# Mutating a minibinder against a bacterial HEPN domain-containing protein

The target is a bacterial HEPN domain-containing protein.

Target sequence: MRRAERSVRSARNLLDDGDHDFAVSRAYYAMFYAATAALLQRGIKRARHSGVIAAFAEHLVKSGTFTREHQLALQAAFRDRSKGDYTGDFPPRELVEQRIEEARQFVAAVAHFLRTEGVPID

Starting binder sequence: DEEKIEKLEDAFFSAAYKIEEDDDPKKALEYIQNFMENVRENLDASEKYEKVFERYKKKFEEIVKNADDIDAIADLFEKFLLELINLIESE

The two are predicted to dock like this:
């Protein structure tokens, strides 16, 4: 979770500095680290980025623990990161702001989940 | 186009889940062929899509036959997704 929260802050700082490409990438990693942490709380590990995203959908979204909106945000960020090697167009500020807000909400939802699920009864 | 990409990614991650869980190159090929059929059923079939499917089908079959390398299959499957997304976006 610490990596996820740091990544959201870094994405906002990079956007403020006009570095849109890195800001979008950091928004993805924030959601990815958070999804990995949520899965690990349930004893689930995956080796690949696509495996983490697929397991999040299968185990945490299908169960109703997280929303379809969370799934779609993570998948859109994965798509943006996978396209990160494309040259030419500078990502529009609106897209970057949308991804950062989605990442912030995603990370907050995972943090809430971990506090309510990971707290020992004793 | 957003709806097409959502349907495409739903199919992709459904297959990716099974590929990661079973960790078997022959089963991975089966899941990818099922993915292609899902795309045919849920998106407008066009000659452009079939040409891409045939090219990647040959590549997947060669990996299964020669290297038996699940990681290479998974990497190629992500590349396949990106090419299909590009096809959708170029329309």
């Amino acid at each position: 979770m610490r990596r996820a929260e740091r990544s959201v802050r870094s994405a906002r700082n990079l956007l403020d500095d006009g570095d849109h490409d890195f800001a979008v990438s950091r928004a993805y990693y924030a959601m990815f680290y958070a999804a990995t942490a949520a899965l690990l709380q349930r004893g689930i590990k995956r080796a690949r980025h696509s495996g983490v995203i697929a397991a999040f959908a299968e185990h945490l979204v299908k169960s109703g623990t997280f929303t379809r909106e969370h799934q779609l945000a993570l998948q859109a960020a994965f798509r943006d990161r996978s396209k990160g090697d494309y040259t030419g167009d500078f990502p529009p500020r609106e897209l970057v702001e949308q991804r950062i807000e989605e990442a912030r909400q995603f990370v907050a939802a995972v943090a809430h989940f971990l506090r309510t699920e990971g707290v020992p009864i004793d | 186009d957003e709806e097409k990409i959502e349907k495409l990614e739903d199919a992709f991650f459904s297959a990716a889940y099974k590929i990661e869980e079973d960790d078997d190159p022959k089963k991975a090929l089966e899941y990818i062929q099922n993915f292609m059929e899902n795309v045919r059923e849920n998106l407008d079939a066009s000659e452009k899509y079939e040409k891409v499917f045939e090219r990647y089908k040959k590549k997947f079959e060669e990996i299964v036959k020669n290297a038996d390398d699940i990681d290479a299959i998974a990497d190629l499957f992500e590349k396949f997704l990106l090419e299909l997304i590009n096809l959708i976006e170029s329309e």

Every structure and every change in binding described here is a computational prediction, and none has been checked by experiment.

## 1. What happens when Asp10Thr, Pro25Ala and Ala74Asn come together?

The binder's Asp10, in helix 1, forms a salt bridge with target Arg68. Its Ala74, in helix 4, rests against target Arg48, and Pro25, in helix 2, has no lasting contact. Predicted binding is far weaker than for the starting design, which remains the current lead. The variant cannot be placed reliably on the target. Threonine's lack of a charge to pair with Arg68 is a plausible cause, but the mutations are not separated here.

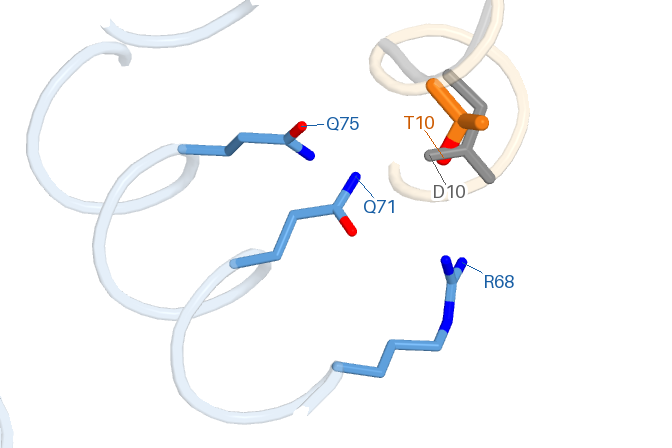
Asp10Thr near target Arg68, Gln71 and Gln75, with the old side chain in gray, the new one in orange and target residues in blue. Each close-up shows one of several predicted models, with close polar atoms joined by dashes; the text goes by what most predictions agree on, which may be fewer bonds.

## 2. How does Ala16Ser affect binding?

Ala16, in binder helix 1, just grazes target Ser50 and Ala54. The modelled interaction gets weaker, and the mutation is dropped. Serine grazes the same residues, while binder Glu78 gains a hydrogen bond to target Ser82 and binder Leu82 meets target Tyr86. These contacts do not explain the loss, though a partly buried hydroxyl without a partner could be costly.

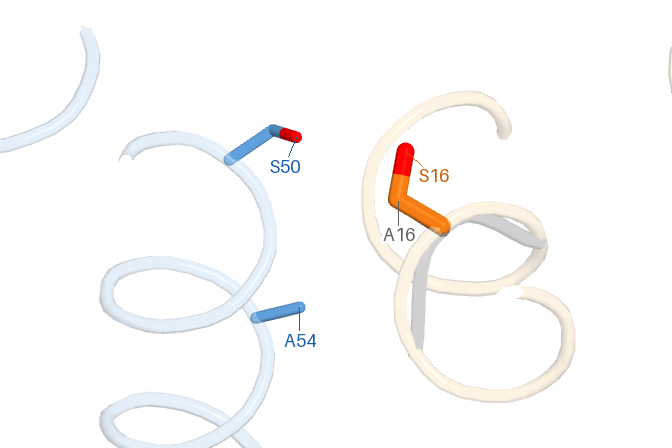
Ala16Ser beside target Ser50 and Ala54.

## 3. What comes of Lys59Ile, Ile73Leu and Lys79Pro?

None of these binder residues, Lys59 in helix 3 or Ile73 and Lys79 in helix 4, consistently touches the target. The variant is predicted to bind more weakly and is set aside. Binder Pro79, Glu78 and Leu82 now lie against target Tyr86, and Glu78 hydrogen-bonds to target Ser82. Proline lacks the backbone NH that a helix relies on, so distortion of helix 4 may outweigh these gains, although the other mutations could contribute.

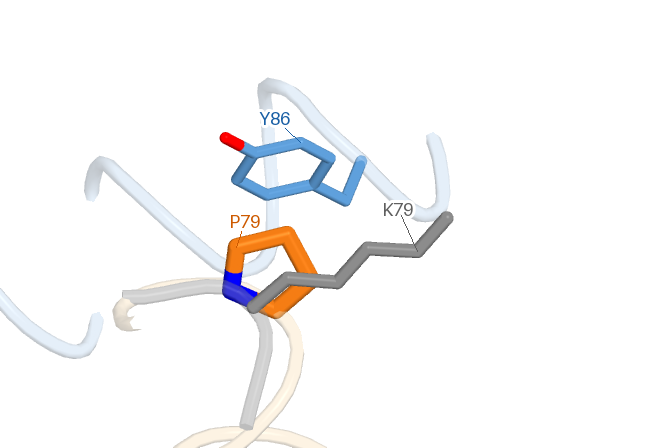
Lys79Pro next to target Tyr86.

## 4. How do Glu20Ile, Ile70Val and Ala74Gly fare?

Binder Glu20, in helix 1, touches target Arg46 and Gly51, hydrogen-bonds to the backbone of Ala47 and forms a salt bridge with Arg48. Binder Ile70 brushes that same Arg48, and Ala74 leans on it. The variant scores below the current lead in the prediction and is not kept.

Ile20 and Gly74 only skim the target, and Val70 loses touch. Binder Asp71 trades its salt bridge with Arg48 for a backbone hydrogen bond, while binder Glu21 and Glu78 pair with Arg46 and Arg48, respectively. Isoleucine probably suits this positively charged loop poorly, but its share of the loss is unknown.

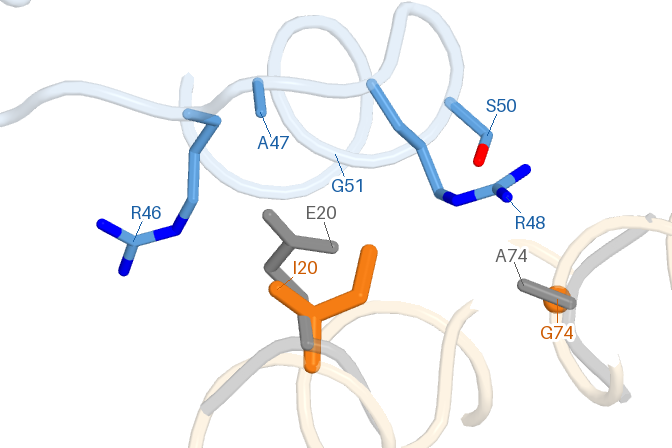
Glu20Ile and Ala74Gly beside target Arg46, Ala47, Arg48, Ser50 and Gly51.

## 5. What does Asp10Asn do?

This mutation replaces the binder carboxylate that pairs with target Arg68 with a neutral amide. Predicted binding is much weaker, so Asp10 stays. No dependable binding arrangement emerges. Since asparagine is almost the same size as aspartate, the missing charge is the likely reason, and it could also account for step 1.

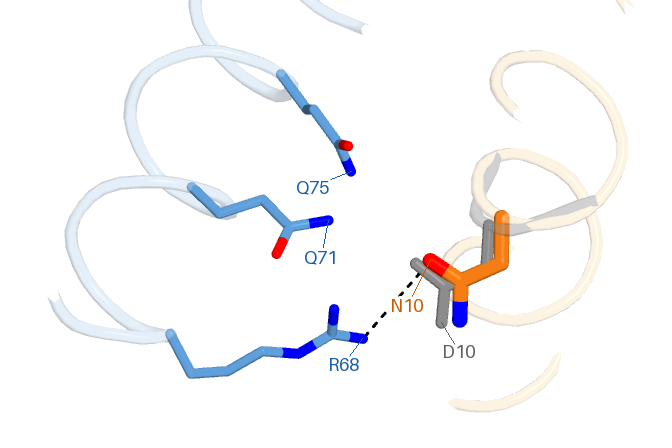
Asp10Asn near target Arg68, Gln71 and Gln75.

## 6. What is the effect of Tyr17Gly?

Tyr17, in binder helix 1, lies across target Ala54, Ala55, Glu58 and His59, and hydrogen-bonds to His59. The modelled interaction gets stronger, and this variant becomes the current lead.

Gly17 keeps only a faint contact with Ala54. Elsewhere, binder Glu20 gains a hydrogen bond to the backbone of target Arg48, Glu21 forms a salt bridge with target Arg46, and Leu82 reaches target Tyr86. Removing the bulky ring may let helix 1 settle better against the target loop, which suggests that a side chain can make many contacts and still be in the way.

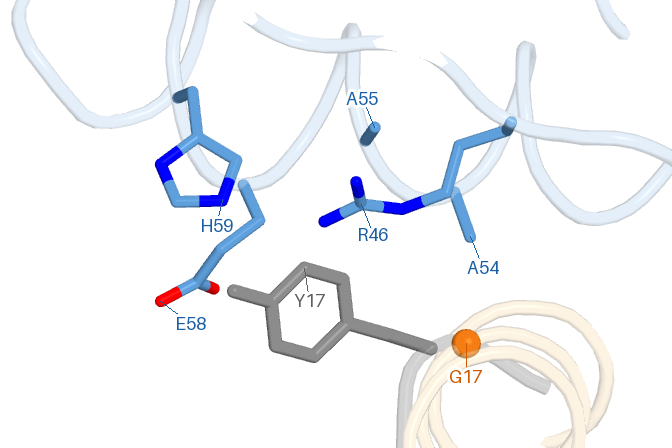
Tyr17Gly with target Arg46, Ala54, Ala55, Glu58 and His59.

## 7. What follows from Leu81Trp?

Leu81, in binder helix 4, makes no regular contact with the target. With tryptophan there, the design is predicted to bind far more weakly, and the current lead stands. The modelling finds no trustworthy complex, so contacts offer no explanation. The large ring may be hard to accommodate among these particular neighbours.

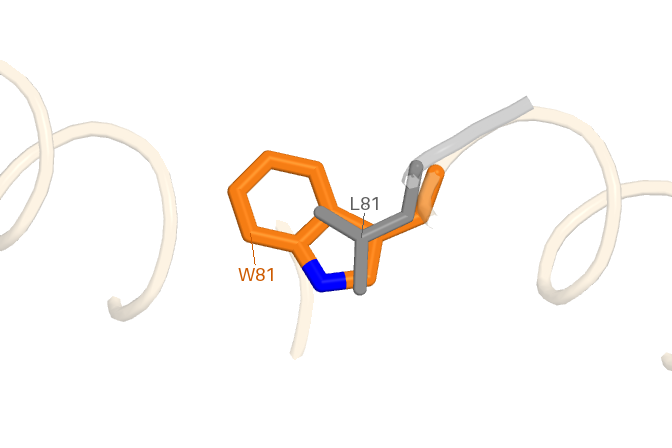
Close-up of Leu81Trp, with no target residue near enough to be drawn.

## 8. What happens with Glu9Asp, Ala74Asn and Leu81Trp combined?

Binder Glu9, in helix 1, lies along target Arg79 and forms a salt bridge with it. Binder Ala74 touches target Arg48, and Leu81 has no regular partner. This variant scores above the current lead in predicted binding and replaces it, carrying all three mutations forward alongside Gly17.

Asp9 keeps the salt bridge, Asn74 stays against Arg48, and Trp81 now nestles against target Phe78 and Arg79. Binder Glu78 leaves Phe78 to pair with Arg48, Asp71 gains a backbone hydrogen bond with Arg48, and Glu20 loses touch with target Gly51. Tryptophan's flat ring suits aromatic and arginine neighbours, and the shorter Asp9 may give it room. Given step 7, its effect evidently depends on context, and no single mutation can take the credit.

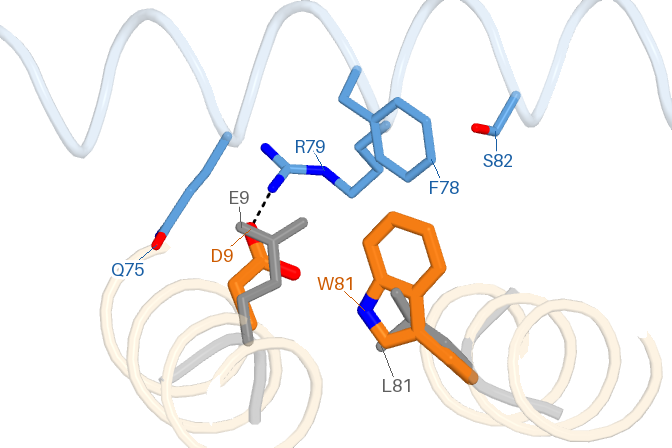
Glu9Asp and Leu81Trp near target Gln75, Phe78, Arg79 and Ser82.

## 9. How does the binder respond to Phe13Gly?

Phe13, in binder helix 1, sits among target Ser50, Ile53, Ala54, Gln75 and Phe78. Predicted binding becomes far weaker, and the mutation is discarded. The variant has no reliable position on the target. Glycine presumably leaves this largely hydrophobic pocket empty, so removing a ring has a very different effect here than at binder position 17.

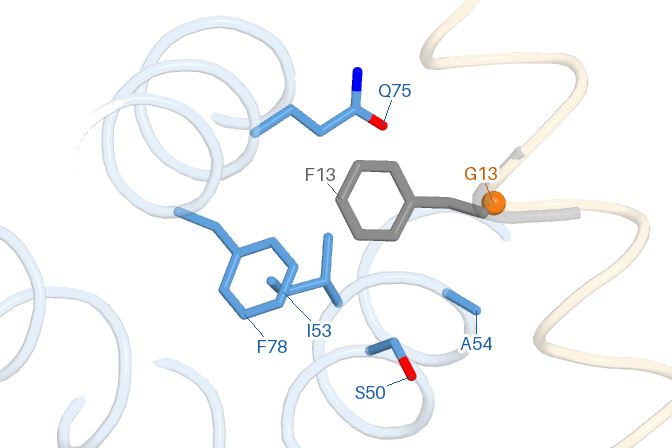
Phe13Gly laid onto the earlier design's pose, with target Ser50, Ile53, Ala54, Gln75 and Phe78.

## 10. Where does Arg55Lys leave the design?

Arg55, in binder helix 3, has no persistent contact with the target. The modelled interaction is about the same, and the current lead is retained. Lysine also stays clear of the target and keeps the positive charge, which probably explains the indifference.

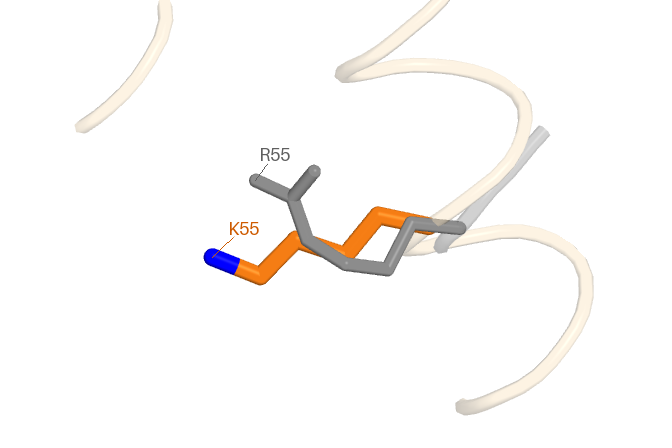
Close-up of Arg55Lys, with no target residue within drawing range.

## 11. What results from Ile85Val?

Ile85, in binder helix 4, rests against target Arg79. Predicted binding hardly changes, and Ile85 stays. Valine, also branched and nonpolar, still reaches Arg79, so the extra carbon seems dispensable. At target Arg48, binder Asp71 loses its salt bridge and backbone hydrogen bond and Glu20 loses its packing, without an evident cost.

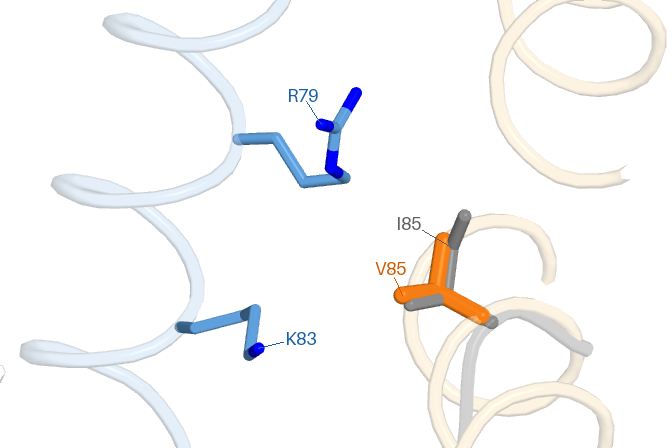
Ile85Val beside target Arg79 and Lys83.

## 12. How does Phe13Trp turn out?

This step puts a larger ring at the binder position that fills the pocket around target Ile53, Ala54 and Phe78. The variant scores far below the current lead in the prediction, so phenylalanine remains. No convincing complex is found. The pocket probably cannot fit tryptophan, implying that being aromatic is not enough.

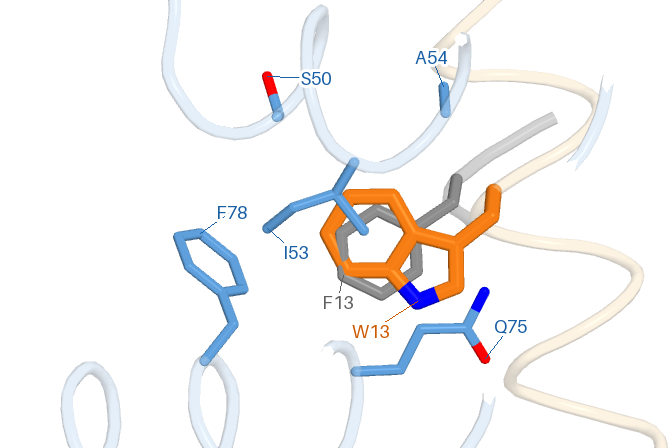
Phe13Trp with target Ser50, Ile53, Ala54, Gln75 and Phe78.

## 13. What do Asp10Glu, Glu21Tyr and Glu78Phe do together?

Binder Asp10, Glu21 and Glu78 form salt bridges with target Arg68, Arg46 and Arg48, respectively. The modelled interaction gets much weaker, and none of the mutations is kept.

Glu10 preserves its salt bridge, but Tyr21 merely brushes Arg46, and the binder's new Phe78 lies against the target's Phe78 and Ser82. Binder Asp71 also loses its backbone hydrogen bond with Arg48. Removing acids from around the arginine loop is a likely cause, though the longer side chain at position 10 may matter too.

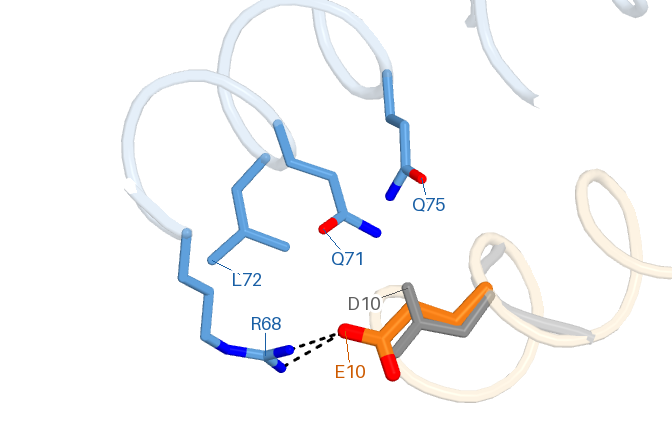
Asp10Glu near target Arg68, Gln71, Leu72 and Gln75.

## 14. What does Glu6Asp mean for binding?

Glu6, near the start of binder helix 1, touches target Leu72. Predicted binding is essentially level, and the current lead carries on. Aspartate keeps both the contact and the charge, so side-chain length appears to matter little here.

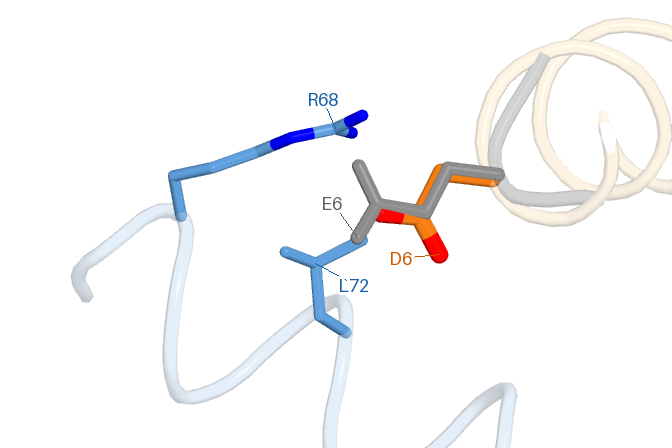
Glu6Asp near target Arg68 and Leu72.

## 15. What happens with Phe13Leu?

Here an aliphatic side chain replaces the binder ring that contacts target Ser50, Ile53, Ala54, Gln75 and Phe78. The design is predicted to bind much more weakly, and Phe13 is kept. Leucine loses the contact with Phe78 while holding the rest, and binder Asp71 loses its backbone hydrogen bond with target Arg48. Taken with glycine and tryptophan, this suggests a pocket closely matched to phenylalanine's size and shape.

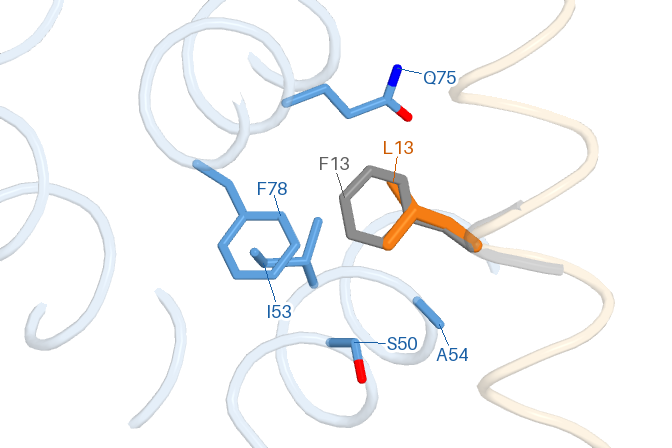
Phe13Leu among target Ser50, Ile53, Ala54, Gln75 and Phe78.

## 16. How does Leu82Ile compare?

Leu82, in binder helix 4, lies against target Ser82 and Tyr86. The variant is on a par with the current lead in predicted binding and is not adopted. Isoleucine keeps those contacts and adds target Lys83, while binder Asp9 and Lys79 gain packing against target Arg79 and Tyr86, respectively. Either nonpolar isomer seems to cover this patch adequately.

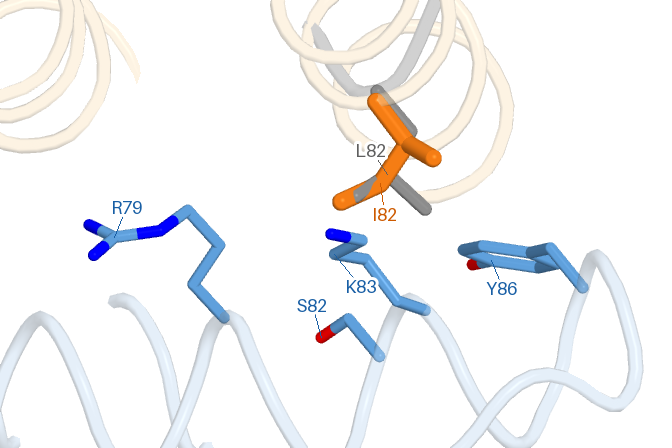
Leu82Ile with target Arg79, Ser82, Lys83 and Tyr86.

## 17. What is the outcome of Asn74Ser?

Binder Asn74, introduced in step 8, sits against target Arg48. The modelled interaction holds about steady, and asparagine stays. Serine touches Arg48 too, although binder Asp71 loses its backbone hydrogen bond with that residue. The asparagine amide therefore seems unnecessary in this design.

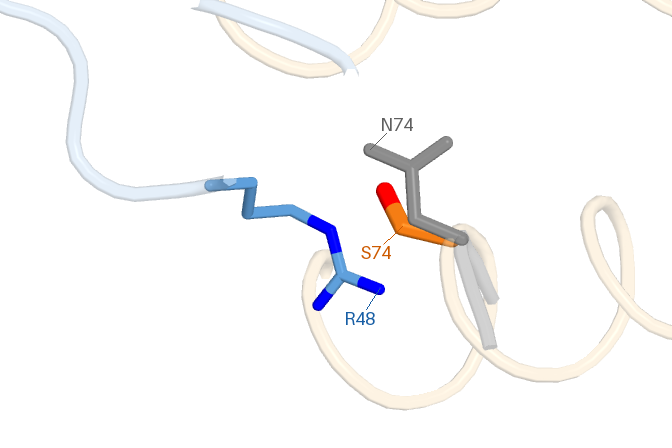
Asn74Ser beside target Arg48.

## 18. How does the design take Glu89Tyr?

Glu89, near the end of binder helix 4, forms a salt bridge with target Lys83. Predicted binding is about unchanged, so the current lead is left as it is. Tyrosine only grazes target Arg79 and Lys83. The lost salt bridge probably contributes little because it lies at the edge of the interface, where water competes for both charges.

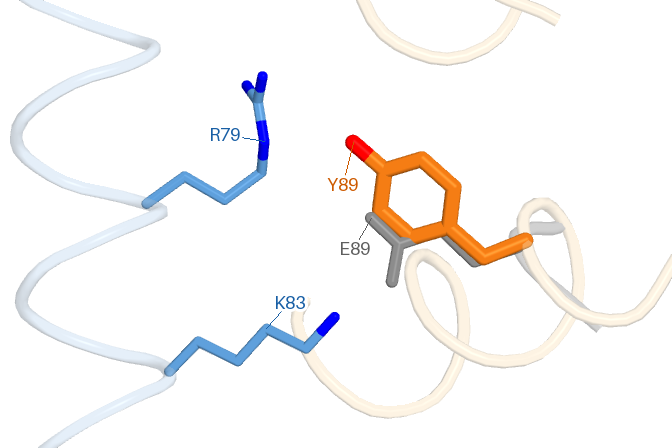
Glu89Tyr near target Arg79 and Lys83.

## The best design and what the target wants

The best design is the one from step 8, carrying Glu9Asp, Tyr17Gly, Ala74Asn and Leu81Trp. It is predicted to bind far more tightly than the starting design, and its interface is modelled with confidence.

Final binder sequence: DEEKIEKLDDAFFSAAGKIEEDDDPKKALEYIQNFMENVRENLDASEKYEKVFERYKKKFEEIVKNADDIDAINDLFEKFWLELINLIESE

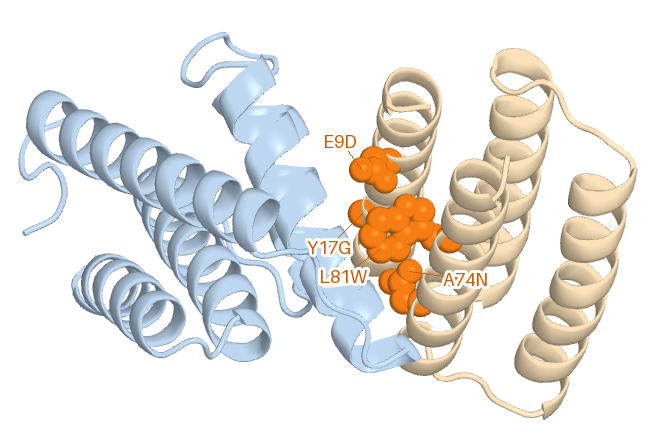
The whole final complex, with the target in pale blue, the binder in pale orange and the side chains that differ from the start as orange spheres.

The predictions favor an interface carried by binder helices 1 and 4, with the clearest requirements at positions 13 and 10. Position 13 wants phenylalanine in the pocket around target Ile53, Ala54 and Phe78. Position 10 wants a negative charge facing target Arg68, with aspartate the best-supported choice. At position 17, glycine is favored over tyrosine.

The target's Arg46–Arg48 loop appears to prefer acidic partners, supplied by binder Glu20, Glu21, Asp71, Asp75 and Glu78, although not every individual bond is needed. Around target Arg79, the favored design uses binder Asp9 for charge pairing and Trp81 and Ile85 for packing, with Trp81 supported only in the company of Asp9 and Asn74. Binder positions 6, 55, 74, 82 and 85 accept the similar side chains tried, and position 89 can do without its charge.

The predictions argue against neutralizing Asp10, shrinking or enlarging Phe13, putting serine at position 16, and adding Trp81 alone. Less certainly, since these changes come only in groups, they also argue against proline within helix 4 and against replacing the acids at the arginine loop with hydrophobic residues.